Nanobody design against a DUF3349 domain-containing protein

The target is a DUF3349 domain-containing protein: MGEKLSPADLELYQRTDEVLHNVWDPIGVANAPMARDEYHGYLPQVFRLLKEAASAEEISTYLESIATERMGFNANPLQAREVAELLLEWKEVVDAKHTSSSGRS

The starting nanobody, numbered sequentially rather than by an antibody scheme: EVQLVESGGGLVQAGGSLRLFCAASGFIFDDSYDAWLRQAPGKRREWVALIYSGDNPYYAKSVKDRFTISRDNAKNTVSLQMNSLKPEDTAIYFCAKFDYFDDGHEVSWGQGTQVTVSS

A model of the two together, with the target as the first chain:
């Protein structure tokens, strides 16, 4: 994929980044500016899941795999599910915003 | 597989000092960094201090000038000197090691050590 992100994709990517850093943040580095990029390695796959219309279960399963396999935590499925649902809500908001504004001007 | 063990926690009066230690064993990759985080009852875990390679420390605003993170590479230990302690510093303190691996970090945690600051 060598194409630049559309305005809708760019906004979704940015909202996803914000949710991973500020809401998911299983490590606890939201207050650490030097660690703002800590979750950037996982952002492309979460974004891809959202673009592919993945379920909340599929998204939360991915988040849990990262938290347990990379970050050394025990499972926290309630948080992962809440984060996945928030990400899906953002997908709906962004899609509606950019679909409604396709005839802008 | 890195194993981390914290020690040095306890009960201390406000205004007092404590020194926490984190001993690491196992294989440690290059380009890793160490951190202390804490979790107070009913709150989310928050970063306290971090030290990169070359002994470049960074601190959360709430602890700057009171806490000092340092690393002893010969002993594979990281310490946190905590001065002028306040009741709001009461928490379980965790050390963490971030090992750069591929396109992210693998994070290792200690079990935590309780720090209680009485007023």
């Amino acid at each position: 994929m060598g194409e630049k992100l559309s305005p809708a994709d760019l906004e979704l990517y940015q909202r996803t980044d914000e949710v991973l850093h500020n809401v998911w943040d299983p490590i606890g580095v939201a207050n650490a500016p030097m660690a703002r990029d800590e979750y950037h390695g996982y952002l492309p796959q979460v974004f891809r899941l959202l673009k592919e219309a993945a379920s909340a279960e599929e998204i939360s399963t991915y988040l849990e795999s990262i938290a347990t396999e990379r970050m050394g935590f025990n499972a926290n499925p309630l948080q992962a599910r809440e984060v996945a649902e928030l990400l899906l809500e953002w997908k709906e908001v962004v899609d509606a915003k950019h679909t409604s504004s396709s005839g802008r001007s | 597989e890195v194993q981390l063990v914290e020690s040095g926690g306890g009960l201390v009066q406000a205004g007092g000092s404590l020194r926490l230690f984190c001993a690491a064993s196992g294989f440690i990759f290059d380009d890793s960094y160490d951190a202390w985080l804490r979790q107070a009852p009913g709150k989310r875990r928050e970063w306290v201090a971090l030290i990169y390679s070359g002994d470049n420390p960074y601190y959360a605003k709430s602890v700057k000038d009171r806490f000092t993170i340092s690393r002893d590479n010969a002993k594979n230990t990281v310490s946190l000197q905590m001065n002028s302690l306040k009741p709001e510093d009461t928490a379980i303190y965790f050390c963490a090691k971030f090992d750069y691996f591929d396109d992210g970090h693998e994070v290792s945690w200690g079990q935590g050590t309780q720090v209680t600051v009485s007023s």

Every structure and outcome described here is a computed prediction, and none comes from measurement.

Round 1. Two mutations enter the binder's CDR3 together: phenylalanine 101 to tyrosine and aspartate 102 to tryptophan. Phe101 hydrogen-bonds through its backbone to target Arg70, which Asp102 only grazes. With this pair in the binder, predicted affinity falls sharply. No reliable binding pose emerges, and the loss cannot be assigned to either mutation alone.

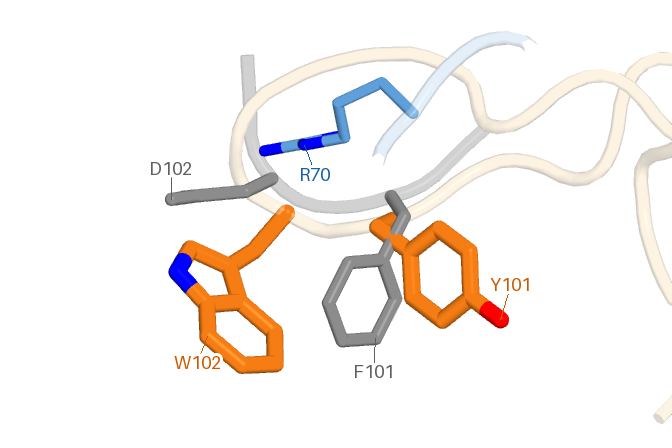
Phenylalanine 101 to tyrosine and aspartate 102 to tryptophan, overlaid on the earlier pose, with old side chains in gray, new ones in orange and target Arg70 in blue. Here and below, any dashes link polar atoms that lie close in one sampled model; only those that persist from model to model count as bonds in the text.

Round 2. The mutation is phenylalanine 98 to tryptophan, at a CDR3 position that rests against target Ile27 and Glu38. The predicted effect on binding is strongly unfavorable. The variant has no dependable placement on the target, so its contacts are unknown. A plausible reading is that the space beside Ile27 fits a phenyl ring closely and cannot take the larger indole.

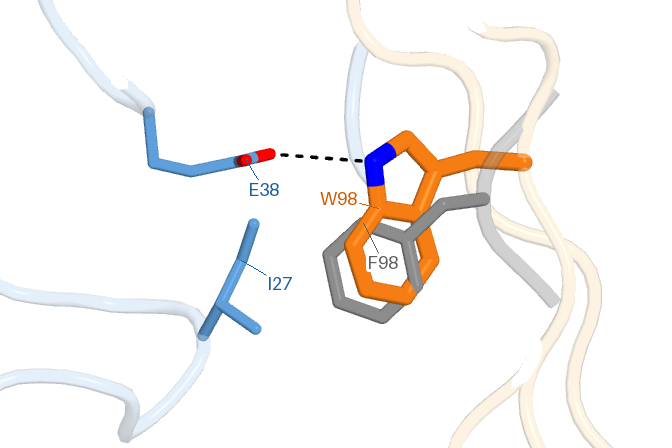
Phenylalanine 98 to tryptophan, beside target Ile27 and Glu38.

Round 3. In CDR3, histidine 105 changes to lysine, replacing a side chain that hydrogen-bonds to target Glu38. Swapped into the running best, the mutation severely impairs modelled binding. The complex is too uncertain to show new contacts. Lysine looks like a natural partner for glutamate, but a flexible, charged chain may be a poor substitute for a compact ring that holds its hydrogen bond in a set direction.

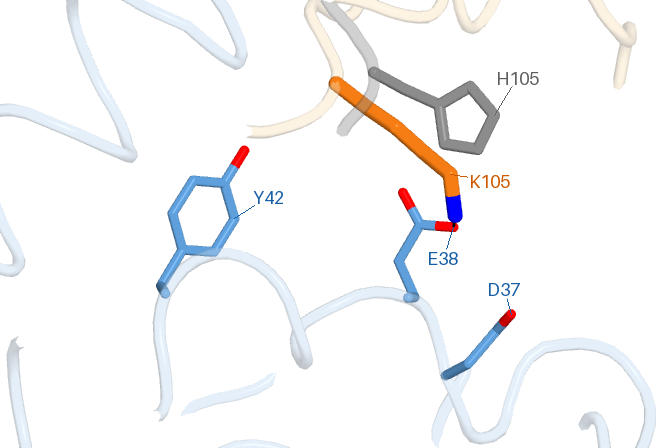
Histidine 105 to lysine, with target Asp37, Glu38 and Tyr42.

Round 4. Histidine 105 to tyrosine exchanges the binder's imidazole, the partner of target Glu38, for a phenol. Judged against the running best, it confers greatly diminished predicted binding. No trustworthy pose results. Tyrosine is aromatic and can donate a hydrogen bond, but its donor lies farther from the backbone, which suggests that reach matters here.

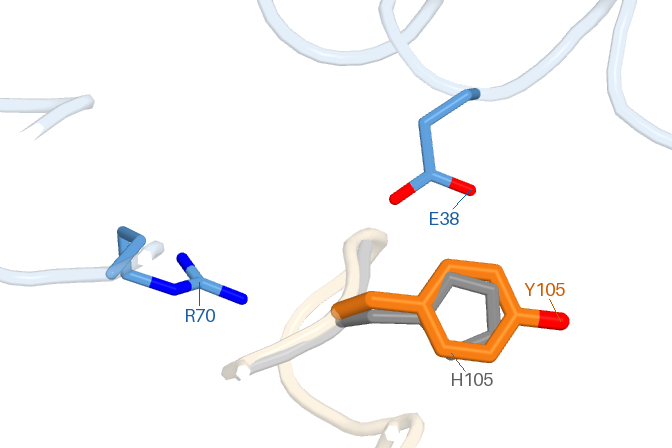
Histidine 105 to tyrosine, with target Glu38 and Arg70.

Round 5. Histidine 105 to serine puts a small hydroxyl side chain where the binder hydrogen-bonds to target Glu38. When it is applied, contact with the target is expected to weaken greatly. The binding geometry is left unresolved. Serine may be too short to reach the glutamate, and its failure argues that excess bulk alone does not explain the losses at this position.

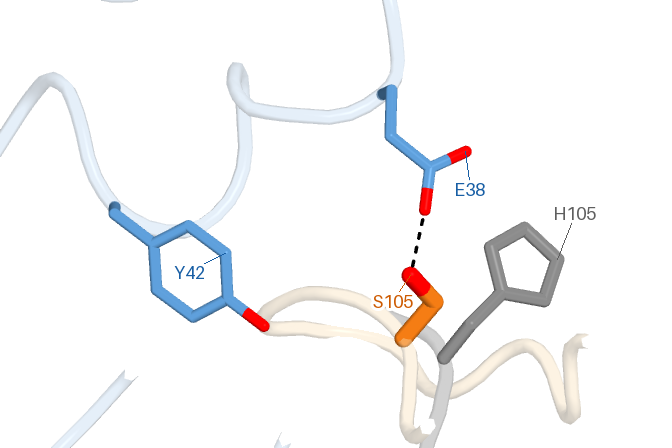
Histidine 105 to serine, with target Glu38 and Tyr42.

Round 6. Glycine 104 to isoleucine adds a branched hydrophobic side chain to a CDR3 residue in faint contact with target Arg70. With isoleucine in the binder, computed affinity drops steeply, and no pose can be trusted. Glycine allows backbone angles that other residues resist, so the loop may need either that freedom or the room left by an absent side chain.

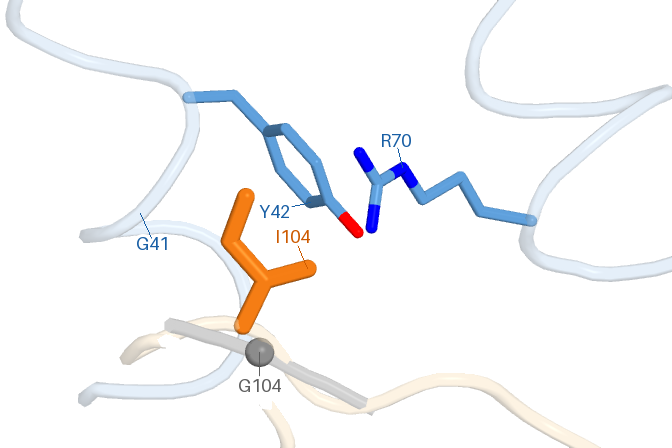
Glycine 104 to isoleucine, with target Gly41, Tyr42 and Arg70.

Round 7. Phenylalanine 101 to tyrosine is combined with aspartate 103 to arginine, both in CDR3. The Phe101 backbone bonds to target Arg70, while Asp103 just brushes target Gly41. The prediction for the pair is highly unfavorable, with no settled binding mode. Tyr101 is shared with round 1 and is therefore a suspect, but each round contains another substantial change that could account for its loss.

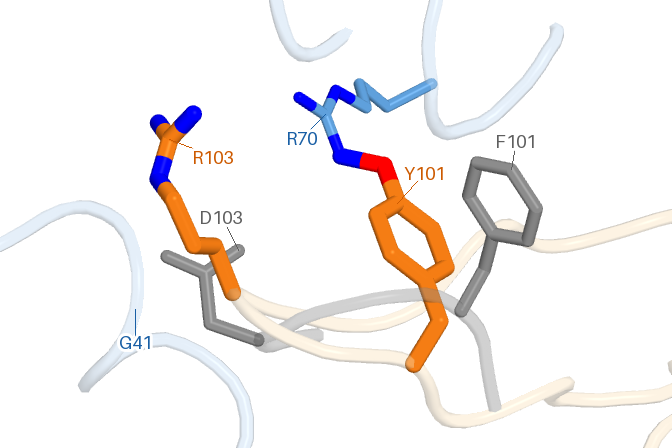
Phenylalanine 101 to tyrosine and aspartate 103 to arginine, with target Gly41 and Arg70.

Round 8. Phenylalanine 98 to tyrosine adds a hydroxyl to the binder ring that lies against target Ile27 and Glu38. Introduced into the running best, it badly impairs predicted binding. The new ring cannot be placed with confidence. Tyrosine and tryptophan both add size and a polar group, so this site probably prefers a snug, wholly nonpolar ring.

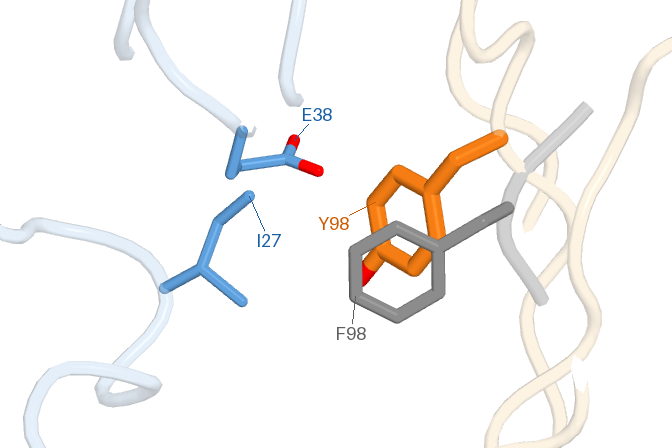
Phenylalanine 98 to tyrosine, beside target Ile27 and Glu38.

Round 9. This round pairs tyrosine 33 to serine in CDR1 with phenylalanine 101 to glycine in CDR3. Tyr33 hydrogen-bonds to target Glu38, and the Phe101 backbone to target Arg70. Compared with the running best, the pair confers much weaker modelled binding and yields no credible pose. Serine may fall short of Glu38 and glycine may loosen the loop, but their effects cannot be separated.

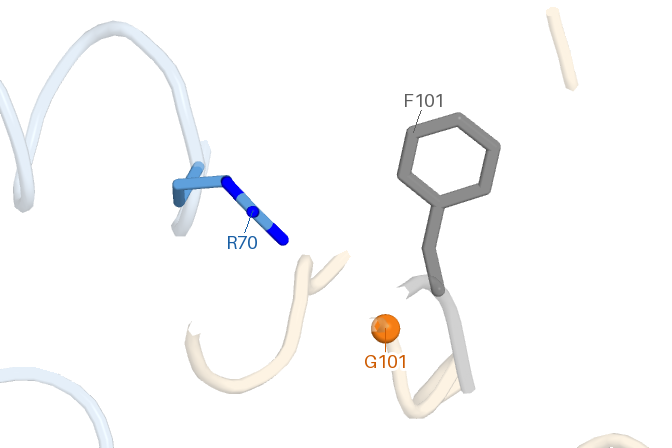
Phenylalanine 101 to glycine, overlaid on the earlier pose near target Arg70.

Round 10. Valine 107 to tyrosine alters a CDR3 residue that nestles against target Met71 and shares a backbone-to-backbone hydrogen bond with target Arg70. Once the mutation is made, binding is expected to weaken. The variant's contacts remain uncertain. A large ring may not fit where valine meets Met71, and could push the paired backbones apart.

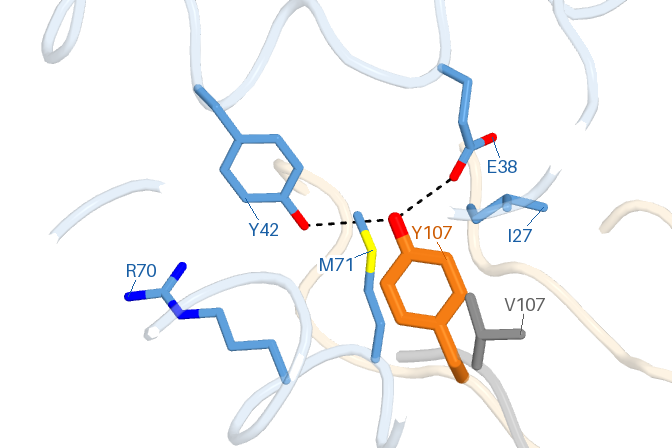
Valine 107 to tyrosine, among target Ile27, Glu38, Tyr42, Arg70 and Met71.

Round 11. Tyrosine 33 to histidine changes the CDR1 side chain that hydrogen-bonds to target Glu38. When histidine goes into the binder, predicted affinity falls. There is no reliable structure to inspect, but histidine, like the serine of round 9, is shorter than tyrosine and may not span the distance to Glu38.

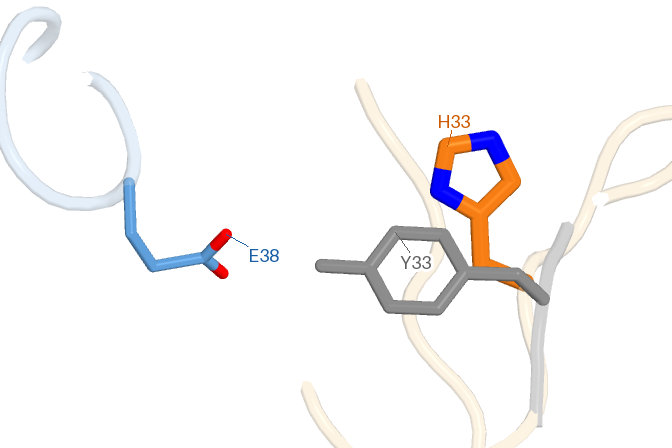
Tyrosine 33 to histidine, with target Glu38.

Round 12. Histidine 105 to glutamate places an acid at a CDR3 position that hydrogen-bonds to target Glu38. The computed effect on binding is very unfavorable, and the pose is undetermined. Repulsion between carboxylates could contribute. However, basic, aromatic, small and acidic replacements all lose, which points more broadly to a need for histidine's particular shape and bonding geometry.

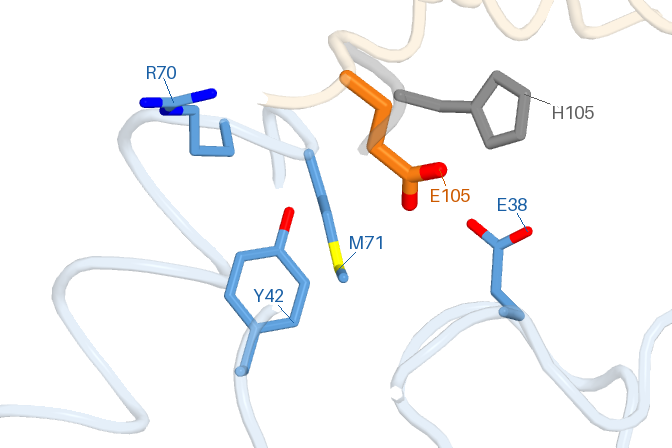
Histidine 105 to glutamate, with target Glu38, Tyr42, Arg70 and Met71.

Round 13. The running best, still the starting nanobody, receives tyrosine 52 to serine in CDR2 and glutamate 106 to tyrosine in CDR3. Tyr52 has only marginal contact with target Met34, as does Glu106 with target Arg70. Swapped in together, the mutations boost predicted binding, and both are carried forward. Ser52 makes no lasting target contact, while Tyr106 lies against Arg70. An aromatic ring suits arginine's flat guanidinium group and aliphatic stem, so this contact may help, although neither mutation is tested alone.

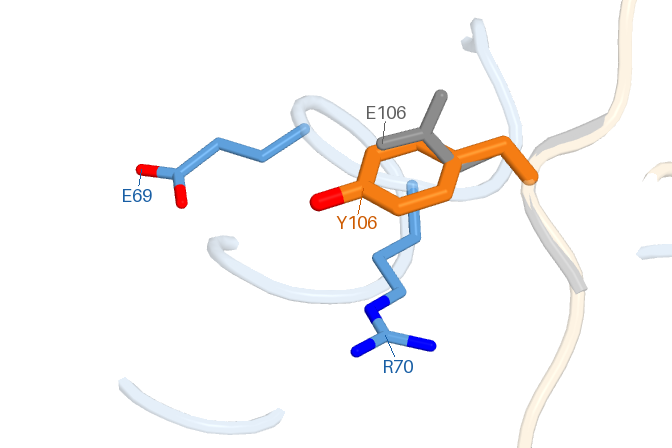
Glutamate 106 to tyrosine, with target Glu69 and Arg70.

Round 14. Aspartate 31 to asparagine removes a negative charge from a CDR1 residue with no persistent target contact. Judged against the running best, it confers improved predicted binding and is kept. Asn31 has no persistent contact either, so the contacts do not explain the gain. An indirect effect on loop shape or overall charge is possible.

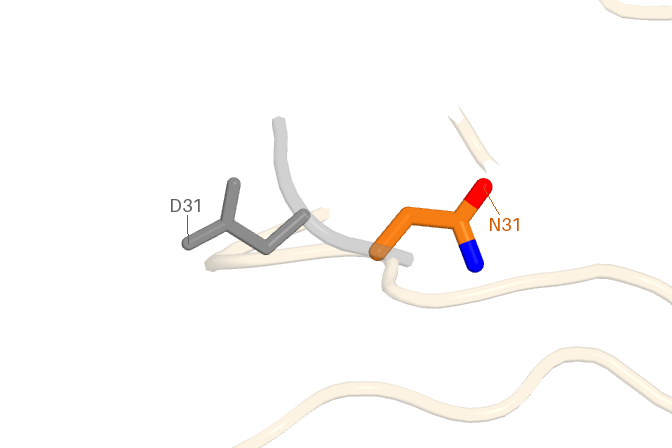
Aspartate 31 to asparagine, with no target residue near enough to be drawn.

Round 15. Aspartate 103 to histidine replaces the CDR3 acid that skims target Gly41. When it is applied, contact with the target is expected to strengthen, and the variant becomes the running best. His103 settles against target Gly41 and Tyr42, and binder Gly104 gains a backbone hydrogen bond to target Arg70. The ring probably covers this surface better than a short carboxylate does, and may also steady the adjoining backbone.

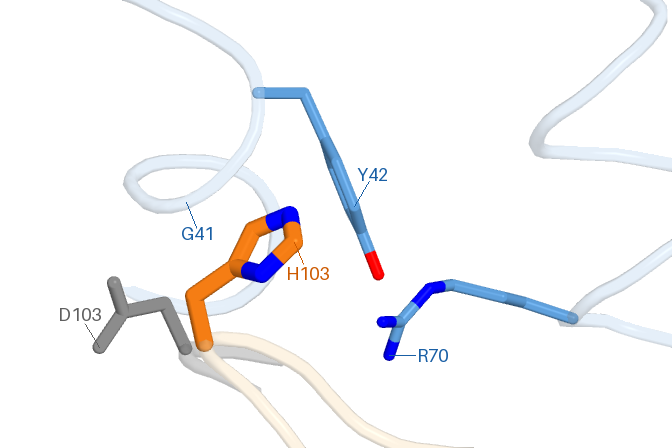
Aspartate 103 to histidine, with target Gly41, Tyr42 and Arg70.

Round 16. Glycine 104 to arginine adds a long, basic side chain to the CDR3 residue whose backbone now bonds to target Arg70. With arginine in the binder, predicted affinity falls heavily, and no convincing pose remains. Repulsion from Arg70 is possible, but uncharged isoleucine also fails here, so crowding or lost backbone freedom is the likelier common cause.

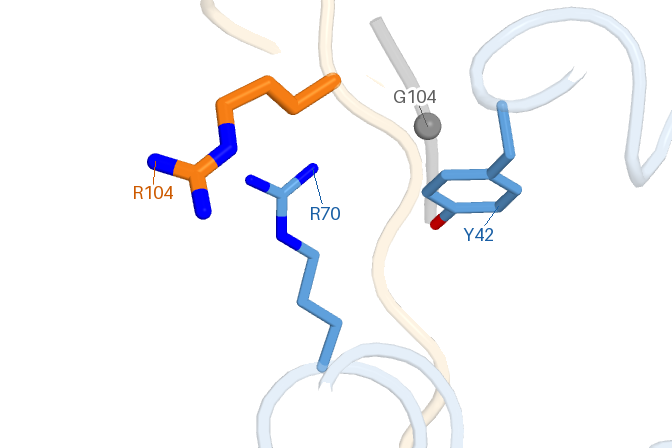
Glycine 104 to arginine, with target Tyr42 and Arg70.

Round 17. Valine 107 to aspartate puts a charge on the CDR3 residue that touches target Met71 and pairs with the backbone of target Arg70. The predicted effect is strongly unfavorable, leaving the bound arrangement unclear. Burying a carboxylate against methionine is probably costly. Taken with round 10, this suggests that the position needs a side chain both compact and hydrophobic.

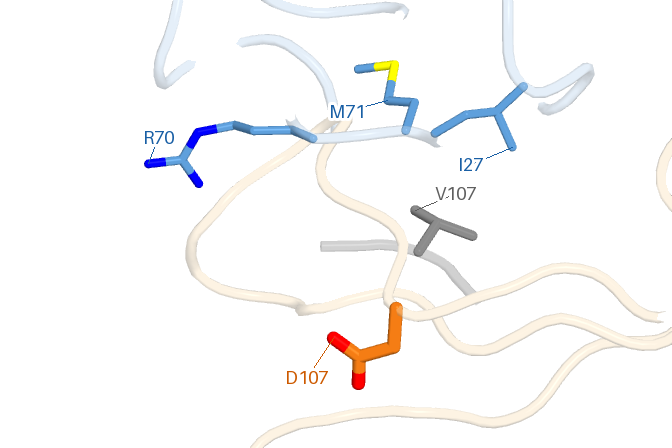
Valine 107 to aspartate, overlaid on the earlier pose with target Ile27, Arg70 and Met71.

The best design overall is the one from round 15: EVQLVESGGGLVQAGGSLRLFCAASGFIFDNSYDAWLRQAPGKRREWVALISSGDNPYYAKSVKDRFTISRDNAKNTVSLQMNSLKPEDTAIYFCAKFDYFDHGHYVSWGQGTQVTVSS

It carries aspartate 31 to asparagine, tyrosine 52 to serine, aspartate 103 to histidine and glutamate 106 to tyrosine. Its predicted binding is far better than that of the starting nanobody, and its interface is modelled with confidence.

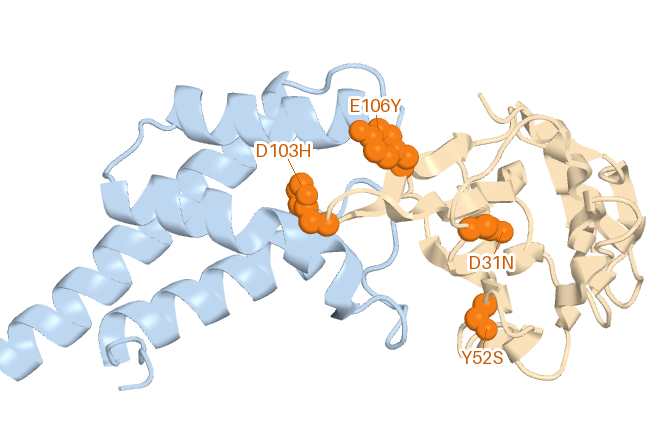
The whole final complex, with the target in pale blue, the binder in pale orange and side chains that differ from the start as orange spheres.

The predictions favor a binder that engages both Glu38 and Arg70 of the target. Glu38 takes hydrogen bonds from binder Tyr33 and His105, and shares the plain phenyl ring of binder Phe98 with target Ile27. Arg70 is held by the binder's backbone at Phe101, Gly104 and Val107, by the ring of Tyr106 and, in the final model, by a salt bridge from Asp102. The preferred loop keeps glycine at 104 and a compact hydrophobic residue at 107, against target Met71.

The framework supplies much of the remaining interface. Binder Leu37, Arg44, Arg45, Trp47 and Trp109 meet the target stretch from Val23 to Met34, along with target Met71 and Phe73, while Leu50 and Tyr58 of CDR2 also cover Met34. None of these binder residues is mutated, so the case for keeping them rests on modelled contacts alone.

The predicted gains come from positions with little or no initial contact, and favor histidine at 103, asparagine at 31, and tyrosine at 106 together with serine at 52. The predictions argue against replacing His105, shortening Tyr33, enlarging Phe98, adding bulk at Gly104, or putting a large ring or an acid at Val107. Phe101 is also best retained, though it is only ever changed alongside another residue.